The target is a C-methyltransferase domain-containing protein, possibly just one domain of it.

Target sequence: MKPSIYSTFGRNVRRAKAELSEFITDQIKNGKTVYVYGASTRGNTILQYCRLDHRLIKKATDANPEKWGLRTPGTEIPIVSKEEARRDNPDFFLVLPHHFLKEITREEEKYLESGGKFIVPLPRFQVLETN

Starting minibinder sequence: GVEEQLKKYGVKESHRKLVLDVGDYNVEKVKKLEENIVQVVFKHKKEDSFVVRIIDVETGEIETIELEDTLEIQFYLLLVLSYLNQ

Predicted complex (target, then binder):
Amino acid sequence: MKPSIYSTFGRNVRRAKAELSEFITDQIKNGKTVYVYGASTRGNTILQYCRLDHRLIKKATDANPEKWGLRTPGTEIPIVSKEEARRDNPDFFLVLPHHFLKEITREEEKYLESGGKFIVPLPRFQVLETN
Amino acid sequence: GVEEQLKKYGVKESHRKLVLDVGDYNVEKVKKLEENIVQVVFKHKKEDSFVVRIIDVETGEIETIELEDTLEIQFYLLLVLSYLNQ
């Protein structure tokens, strides 16, 4: 593998930030809802760098009950149960633990089949949905 | 130290001199990304700014990436990790 791939990632950092931030801001402006899926330490880097806070994203869900009632650091998004997040039925889940996308897709199959969509920020920005 | 780590990863003397002549920067981290690819992260001594050098120890190619702050370097490292874990 050549070193130039890793310098290309450097050039892509700011583009990735712009793509994610602009997409989410546009959806919020159009009355759509976006919730965070997975409130992890690495995911908080994504939220903070892209400036995605409680003014844009109203809830984050996480499987760990010890996190419910807390807020994401620096971005202050309230953390709730998966059951609450599913009941609210947001237009999008922003999937921060992208390494587990296959597992999360299986777990949230009903959400996707009902018209819900995933925003996946890494390794490349994409929006996932079923037909 | 840093020089011994670079030597262990196969970085040749000429490149170790380049890496260790850091001026206004400290070496923050050295990591082997792939068999032939070494990453060195430099943090500016006074400012919240970073330089990353990516060294191919077989060809001697070096790429340099300048990153503006802690959040940007953290996001960059997350991109690298995401790529490596595909």

All structures here are predicted, and the binding outcomes are computed from them rather than measured.

Trial 1 combines E68Q, Y76K and Y83F, and is predicted to underperform the running best, the starting design, by far. Originally, loop residue E68 forms a salt bridge with target R14. On the binder's third helix, Y76 hydrogen-bonds to the backbone of target Y6 and covers F9, G10 and V13, while Y83 rests against target I5, Y6 and F9. The variant cannot be placed reliably. Putting lysine on a nonpolar patch is a plausible cause, but no edit is isolated.

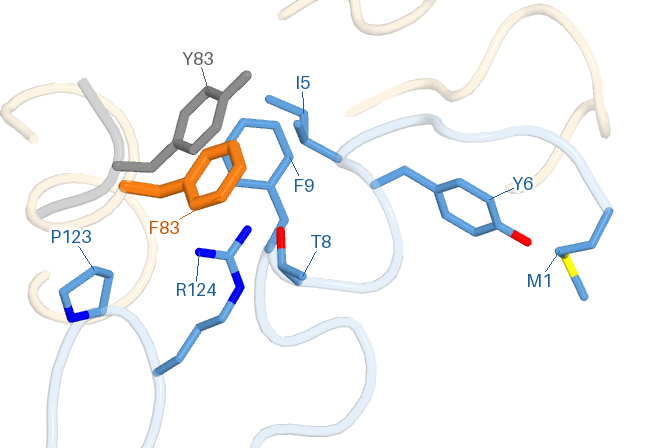
Y83F near target I5, Y6 and F9, with the old side chain gray, the new one orange and target residues blue. Here and below, any dashes link polar atoms that lie close in one sampled model; a bond that most other predictions lack is treated as absent in the text.

Trial 2 is L84Y, which ties with the running best on predicted affinity. Near the end of the third helix, leucine and tyrosine both only graze target Y6, so the ring adds little. Elsewhere, binder E63 gains hydrogen bonds to target S4 while several strand residues leave target P3. The edit is not kept.

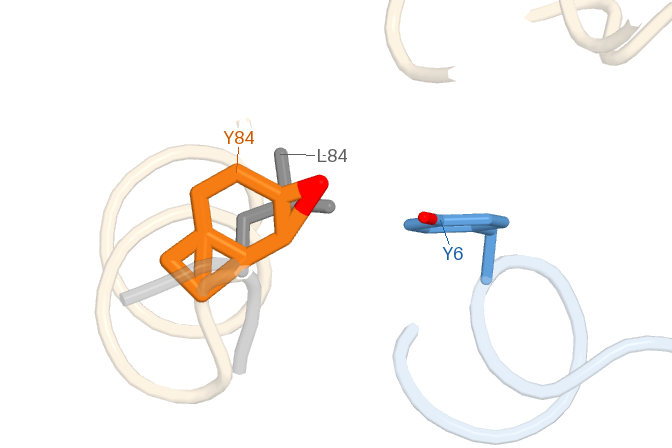
L84Y beside target Y6.

Trial 3 turns to N85A, which leaves predicted binding about the same. At the tip of the third helix, asparagine has no lasting contact, whereas alanine touches target H99. So small a contact apparently counts for little, and N85 stays.

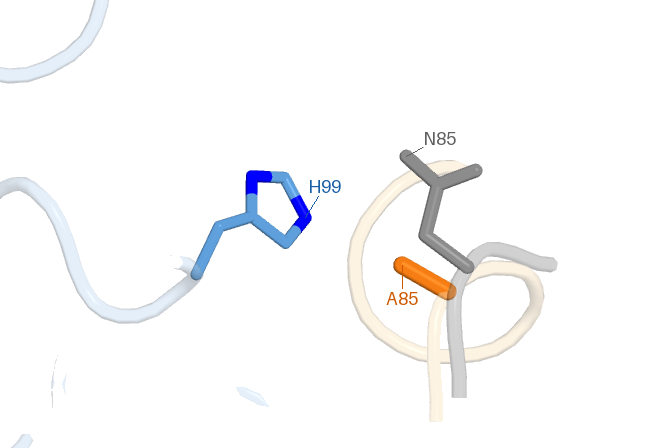
N85A beside target H99.

Trial 4, I65R, is predicted to be strongly affinity-reducing. I65, on the binder's fourth strand, lies against target S7 and G10, and the arginine variant yields no trustworthy model of the complex. Glycine leaves a flat spot on a helix that suits a compact nonpolar partner. Arginine is probably too long, and target R11 and R14 nearby may repel it.

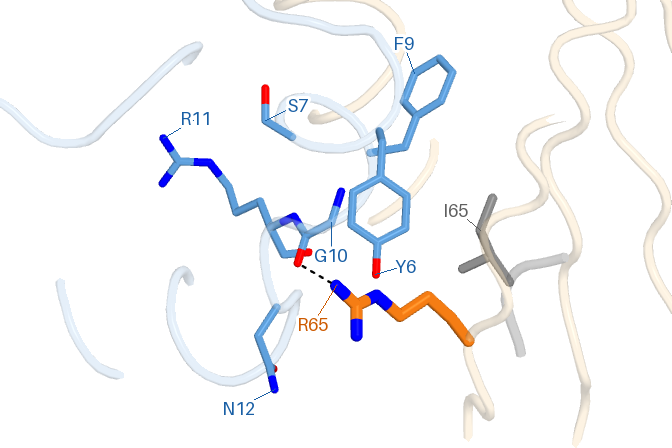
I65R with target S7, G10 and R11.

With F75H in place for trial 5, the binder is expected to hold the target more loosely. F75, in the middle of the third helix, sits among target A16, I46, Y49 and L122. Histidine keeps L122, picks up V13 and hydrogen-bonds to the backbone of P123, but leaves the rest of the pocket. Binder E72 also loses its hydrogen bond to target Y49. The new polar contacts seem a poor exchange for nonpolar burial.

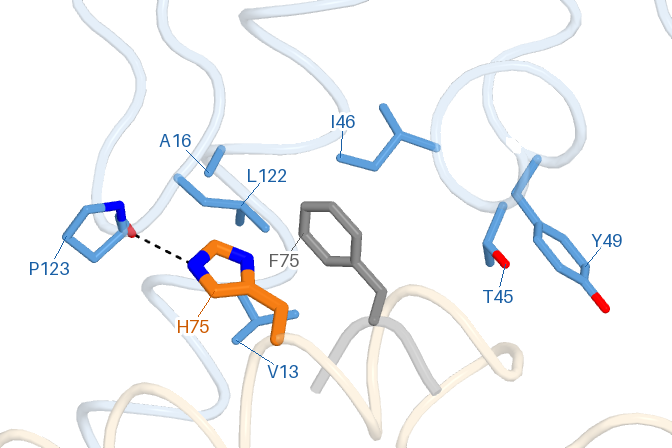
F75H among target V13, A16, I46, Y49, L122 and P123.

Trial 6 looks at F75L, and the predicted call is enhanced binding. Leucine keeps target I46 and Y49 and trades A16 and L122 for V13 and T45. Unlike histidine it is wholly nonpolar, which likely suits the pocket. Binder E63 also gains hydrogen bonds to target S4, though these appeared in trial 2 without benefit. This variant becomes the running best.

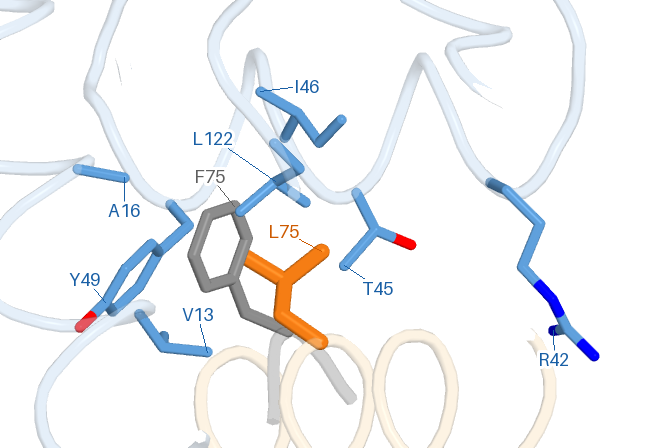
F75L among target V13, T45, I46 and Y49.

Trial 7 brings together L33W, I65Y and E72L; in the prediction it falls far short of the running best. L33, on the first strand, touches target Y6, and I65 touches target S7. E72, on the third helix, forms a salt bridge with target R14 and a hydrogen bond with Y49. No dependable binding mode emerges for the variant. The large rings may crowd the strands' contacts, and leucine can make neither of E72's polar bonds, but these effects cannot be separated.

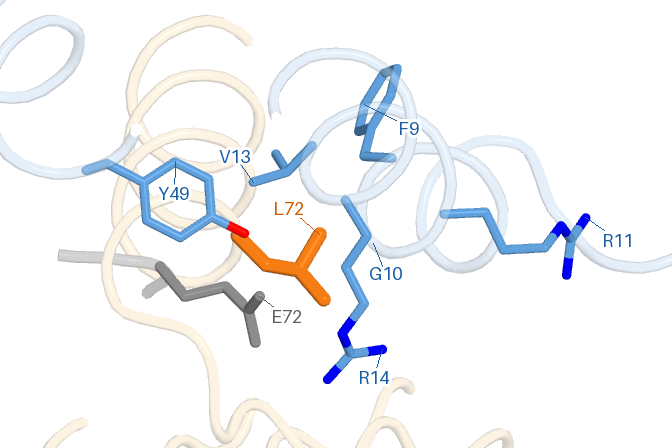
E72L near target V13, R14 and Y49, with the variant laid onto the earlier design's pose.

Trial 8, with E58K, L75F and L81D, wins on predicted affinity against the running best. The restored phenylalanine contacts target V13, A16, I46, Y49 and L122, and binder E63 regains its hydrogen bond to target S7. Neither loop position 58 nor helix position 81 has a persistent target contact in this comparison, before or after. Since phenylalanine alone did worse than leucine, the charge edits probably contribute, but the contacts do not show how. All three edits are carried forward.

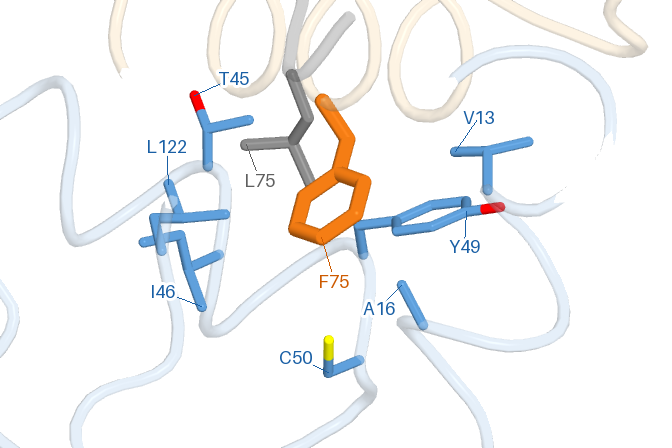
L75F among target V13, A16, I46, Y49 and L122.

Trial 9 concerns Y76F, which hurts predicted binding. The ring still lies over target F9 and G10, but without its hydroxyl it cannot hydrogen-bond to the backbone of target Y6. Binder E34 and E63 also lose some contact with target Y6 and S4, respectively. The hydroxyl appears to help hold the binder in register along this target helix, so Y76 stays.

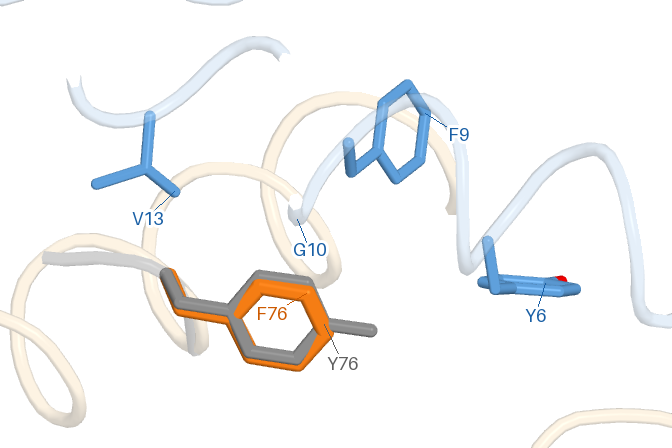
Y76F with target Y6, F9, G10 and V13.

Trial 10, L79Q, is predicted to be affinity-enhancing. On the third helix, L79 lies against target F9 and L122. Glutamine keeps both and adds a hydrogen bond to the backbone of target P123, although binder F75 and L78 slip away from target A16 and I46. Its methylene groups can cover nonpolar surface while its amide reaches the backbone, which likely explains the gain. This is the new running best.

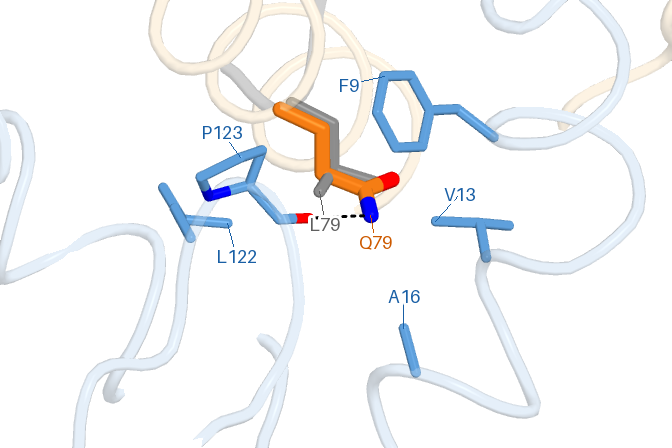
L79Q with target F9, L122 and P123.

With V80I in trial 11, the binder is modelled to bind much as before. V80, on the third helix, touches target Y6, and the slightly larger isoleucine also reaches F9. There seems to be room for the extra carbon but no clear reward, and V80 remains.

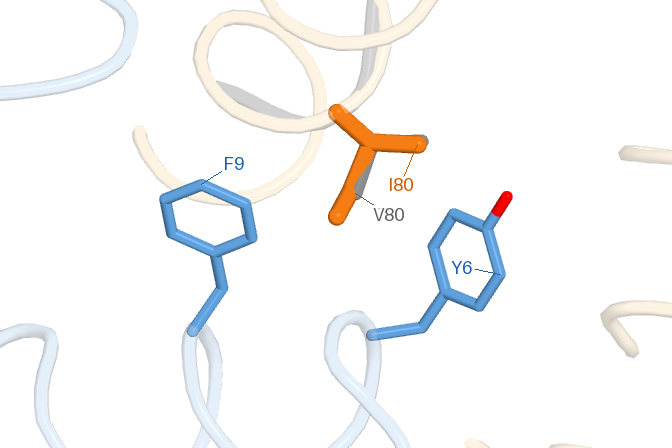
V80I beside target Y6 and F9.

Trial 12 looks at E72W, Q74H and L78H, all on the third helix, and the predicted call is greatly reduced binding. Beforehand, E72 bonds to target R14 and Y49, Q74 only brushes target T45, and L78 lies against target R42, T45 and L122. The variant's position on the target is too uncertain to read contacts from. Losing the acid at 72 is a suspect, as in trial 7, but tryptophan's bulk or a polar ring at 78 could also be responsible.

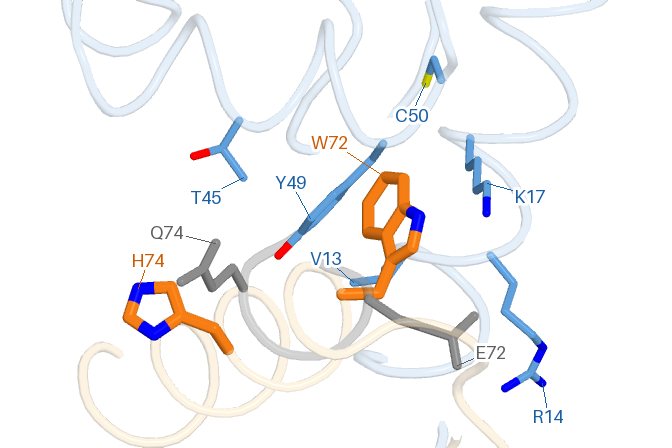
E72W and Q74H near target V13, R14, T45 and Y49.

Trial 13 makes the single edit E34L and is predicted to underperform the running best by a wide margin. E34, on the first strand, touches and hydrogen-bonds to target Y6, while leucine makes no stable contact. Binder L33 and I37 also let go of target Y6, and Q79 loses its bond to the target P123 backbone. The glutamate seems to tether this side of the binder, a job a nonpolar side chain cannot do in the same way.

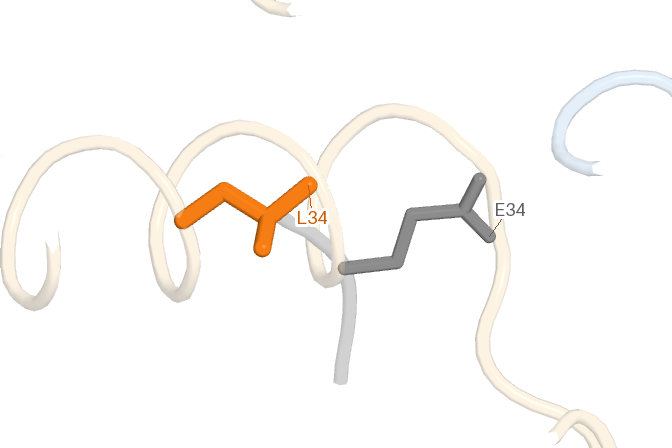
E34L, with the old binder laid onto the new pose and no target residue close enough to be drawn.

Trial 14, with L67E, L71I and N85L, loses to the running best on predicted affinity. Position 67, on the fourth strand, only skims target G10 and V13 with either residue. Position 71, early in the third helix, keeps target Y49 and exchanges Q48 for T45, and position 85 touches target H99 both before and after. These modest shifts do not explain the loss. A charge beside nonpolar surface or a beta-branched residue in a helix might, but neither is tested alone.

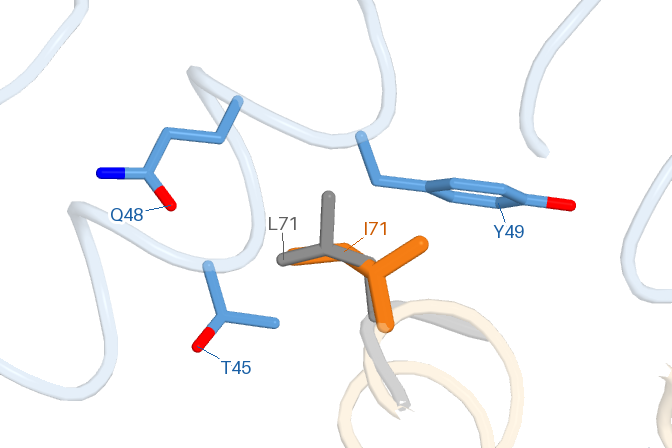
L71I with target T45, Q48 and Y49.

Trial 15 takes up L71A, which makes no real difference to predicted binding. Alanine gives up leucine's contact with target Q48 but keeps Y49, and binder F75 regains target A16. The long side chain at 71 therefore looks dispensable, though the running best keeps it.

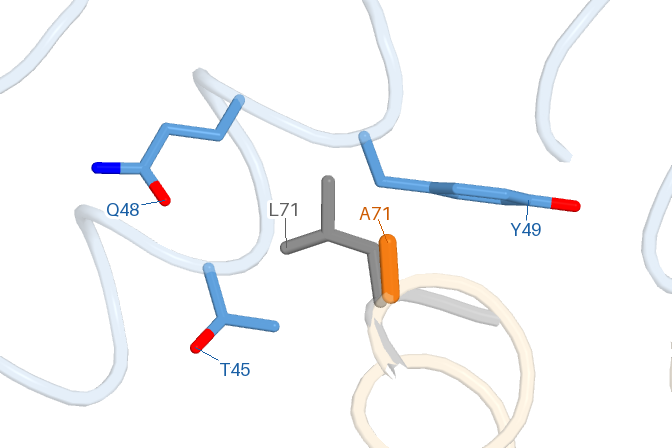
L71A with target T45, Q48 and Y49.

Trial 16, combining E68D, E72I and L78V, is predicted to be sharply affinity-reducing. Both salt bridges to target R14 vanish, as the shorter D68 hardly reaches it and I72 has no charge. I72 also leaves target Y49, lying instead against V13, R14 and K17. V78 loses target R42 and T45, keeps L122 and adds H98. A new salt bridge from binder D69 to target K17 does not compensate. The broken network around target R14 and Y49 is a likely cause, though the edits are confounded.

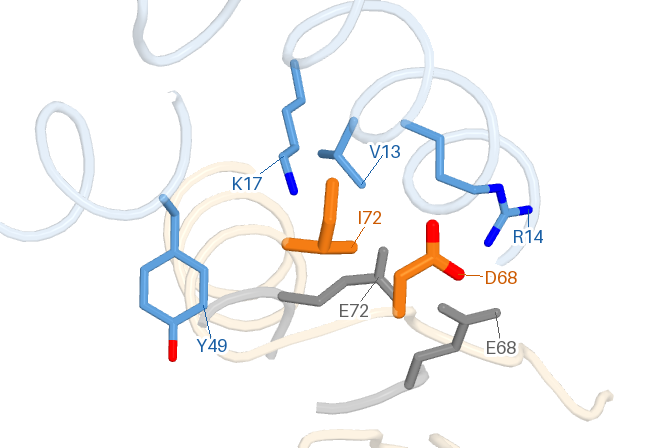
E72I and E68D with target V13, R14, K17 and Y49.

With L84F in trial 17, the binder is expected to bind more loosely. Leucine and phenylalanine both touch target Y6, but neighboring binder Y83 loses its own contact with that residue. Ring size alone is a weak explanation, since tyrosine was tolerated here in an earlier background, and the contacts leave the difference unresolved.

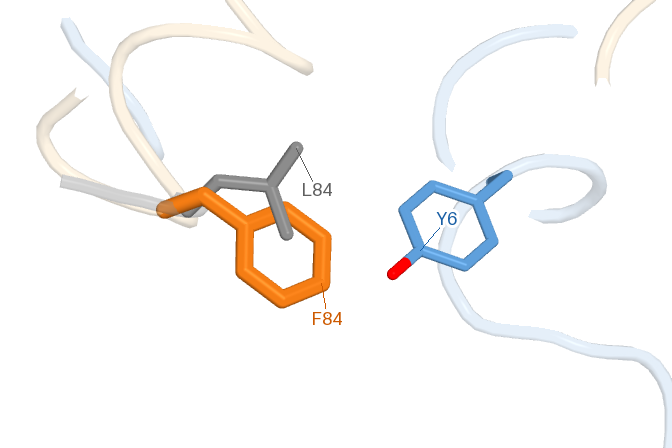
L84F beside target Y6.

Trial 18 looks at E68I, and the predicted call is essentially unchanged binding. The loop's salt bridge with target R14 disappears, and isoleucine makes only glancing contact. This bridge appears expendable, perhaps because binder E72 still pairs with the same arginine. That points toward the other edits as the main trouble in trials 1 and 16. E68I is not kept.

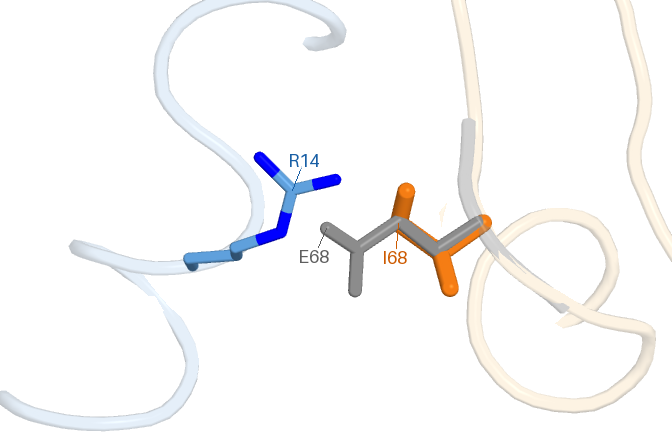
E68I beside target R14.

Trial 19 is Q79K, which is predicted to match the running best. Like glutamine, lysine lies against target F9 and L122 and hydrogen-bonds to the P123 backbone. What seems to matter is a flexible chain ending in a hydrogen-bond donor, charged or not. Q79 stays.

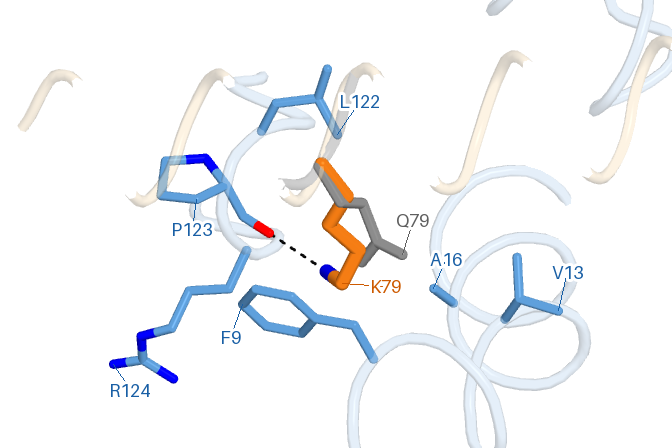
Q79K with target F9, L122 and P123.

The best design overall comes from trial 10 and is predicted to bind far better than the start. It carries E58K, L79Q and L81D, with position 75 back at phenylalanine. In its confident final model, D81 forms a salt bridge with target R42 and hydrogen bonds with H98 and H99. These were not steady when the edit first appeared, but they suggest why an acid may suit that spot.

Final sequence: GVEEQLKKYGVKESHRKLVLDVGDYNVEKVKKLEENIVQVVFKHKKEDSFVVRIIDVKTGEIETIELEDTLEIQFYLLQVDSYLNQ

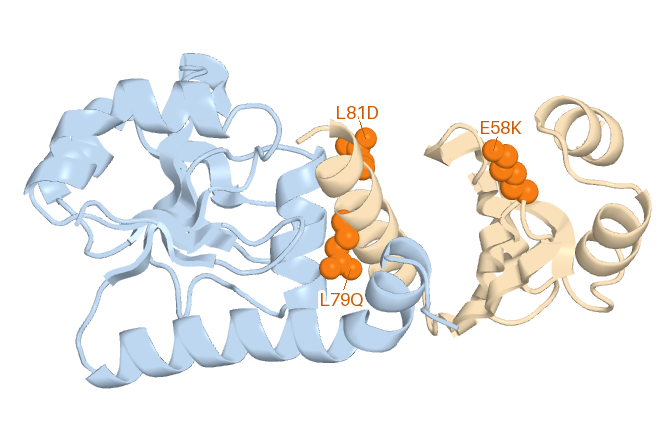
The whole final complex, with the target pale blue, the binder pale orange and side chains that differ from the start as orange spheres.

The predictions favor a binder whose third helix covers the target's nonpolar surface and is pinned by well-placed polar bonds. Position 75 does best with leucine or phenylalanine against target I46 and Y49. Position 76 wants tyrosine, its hydroxyl reaching the target Y6 backbone, and 79 wants glutamine or lysine to bond to the target P123 backbone. On the strands, glutamate is favored at 34 for target Y6, and compact isoleucine at 65 for target S7 and G10. Glutamate at 72, facing target R14 and Y49, and aspartate at 81, facing target R42, also look valuable, though neither was changed alone.

Positions 68, 71, 80 and 85 tolerate the single edits tried. The predictions argue against leucine at 34, arginine at 65, histidine at 75, phenylalanine at 76 or 84, and edit combinations that remove the acid at 72.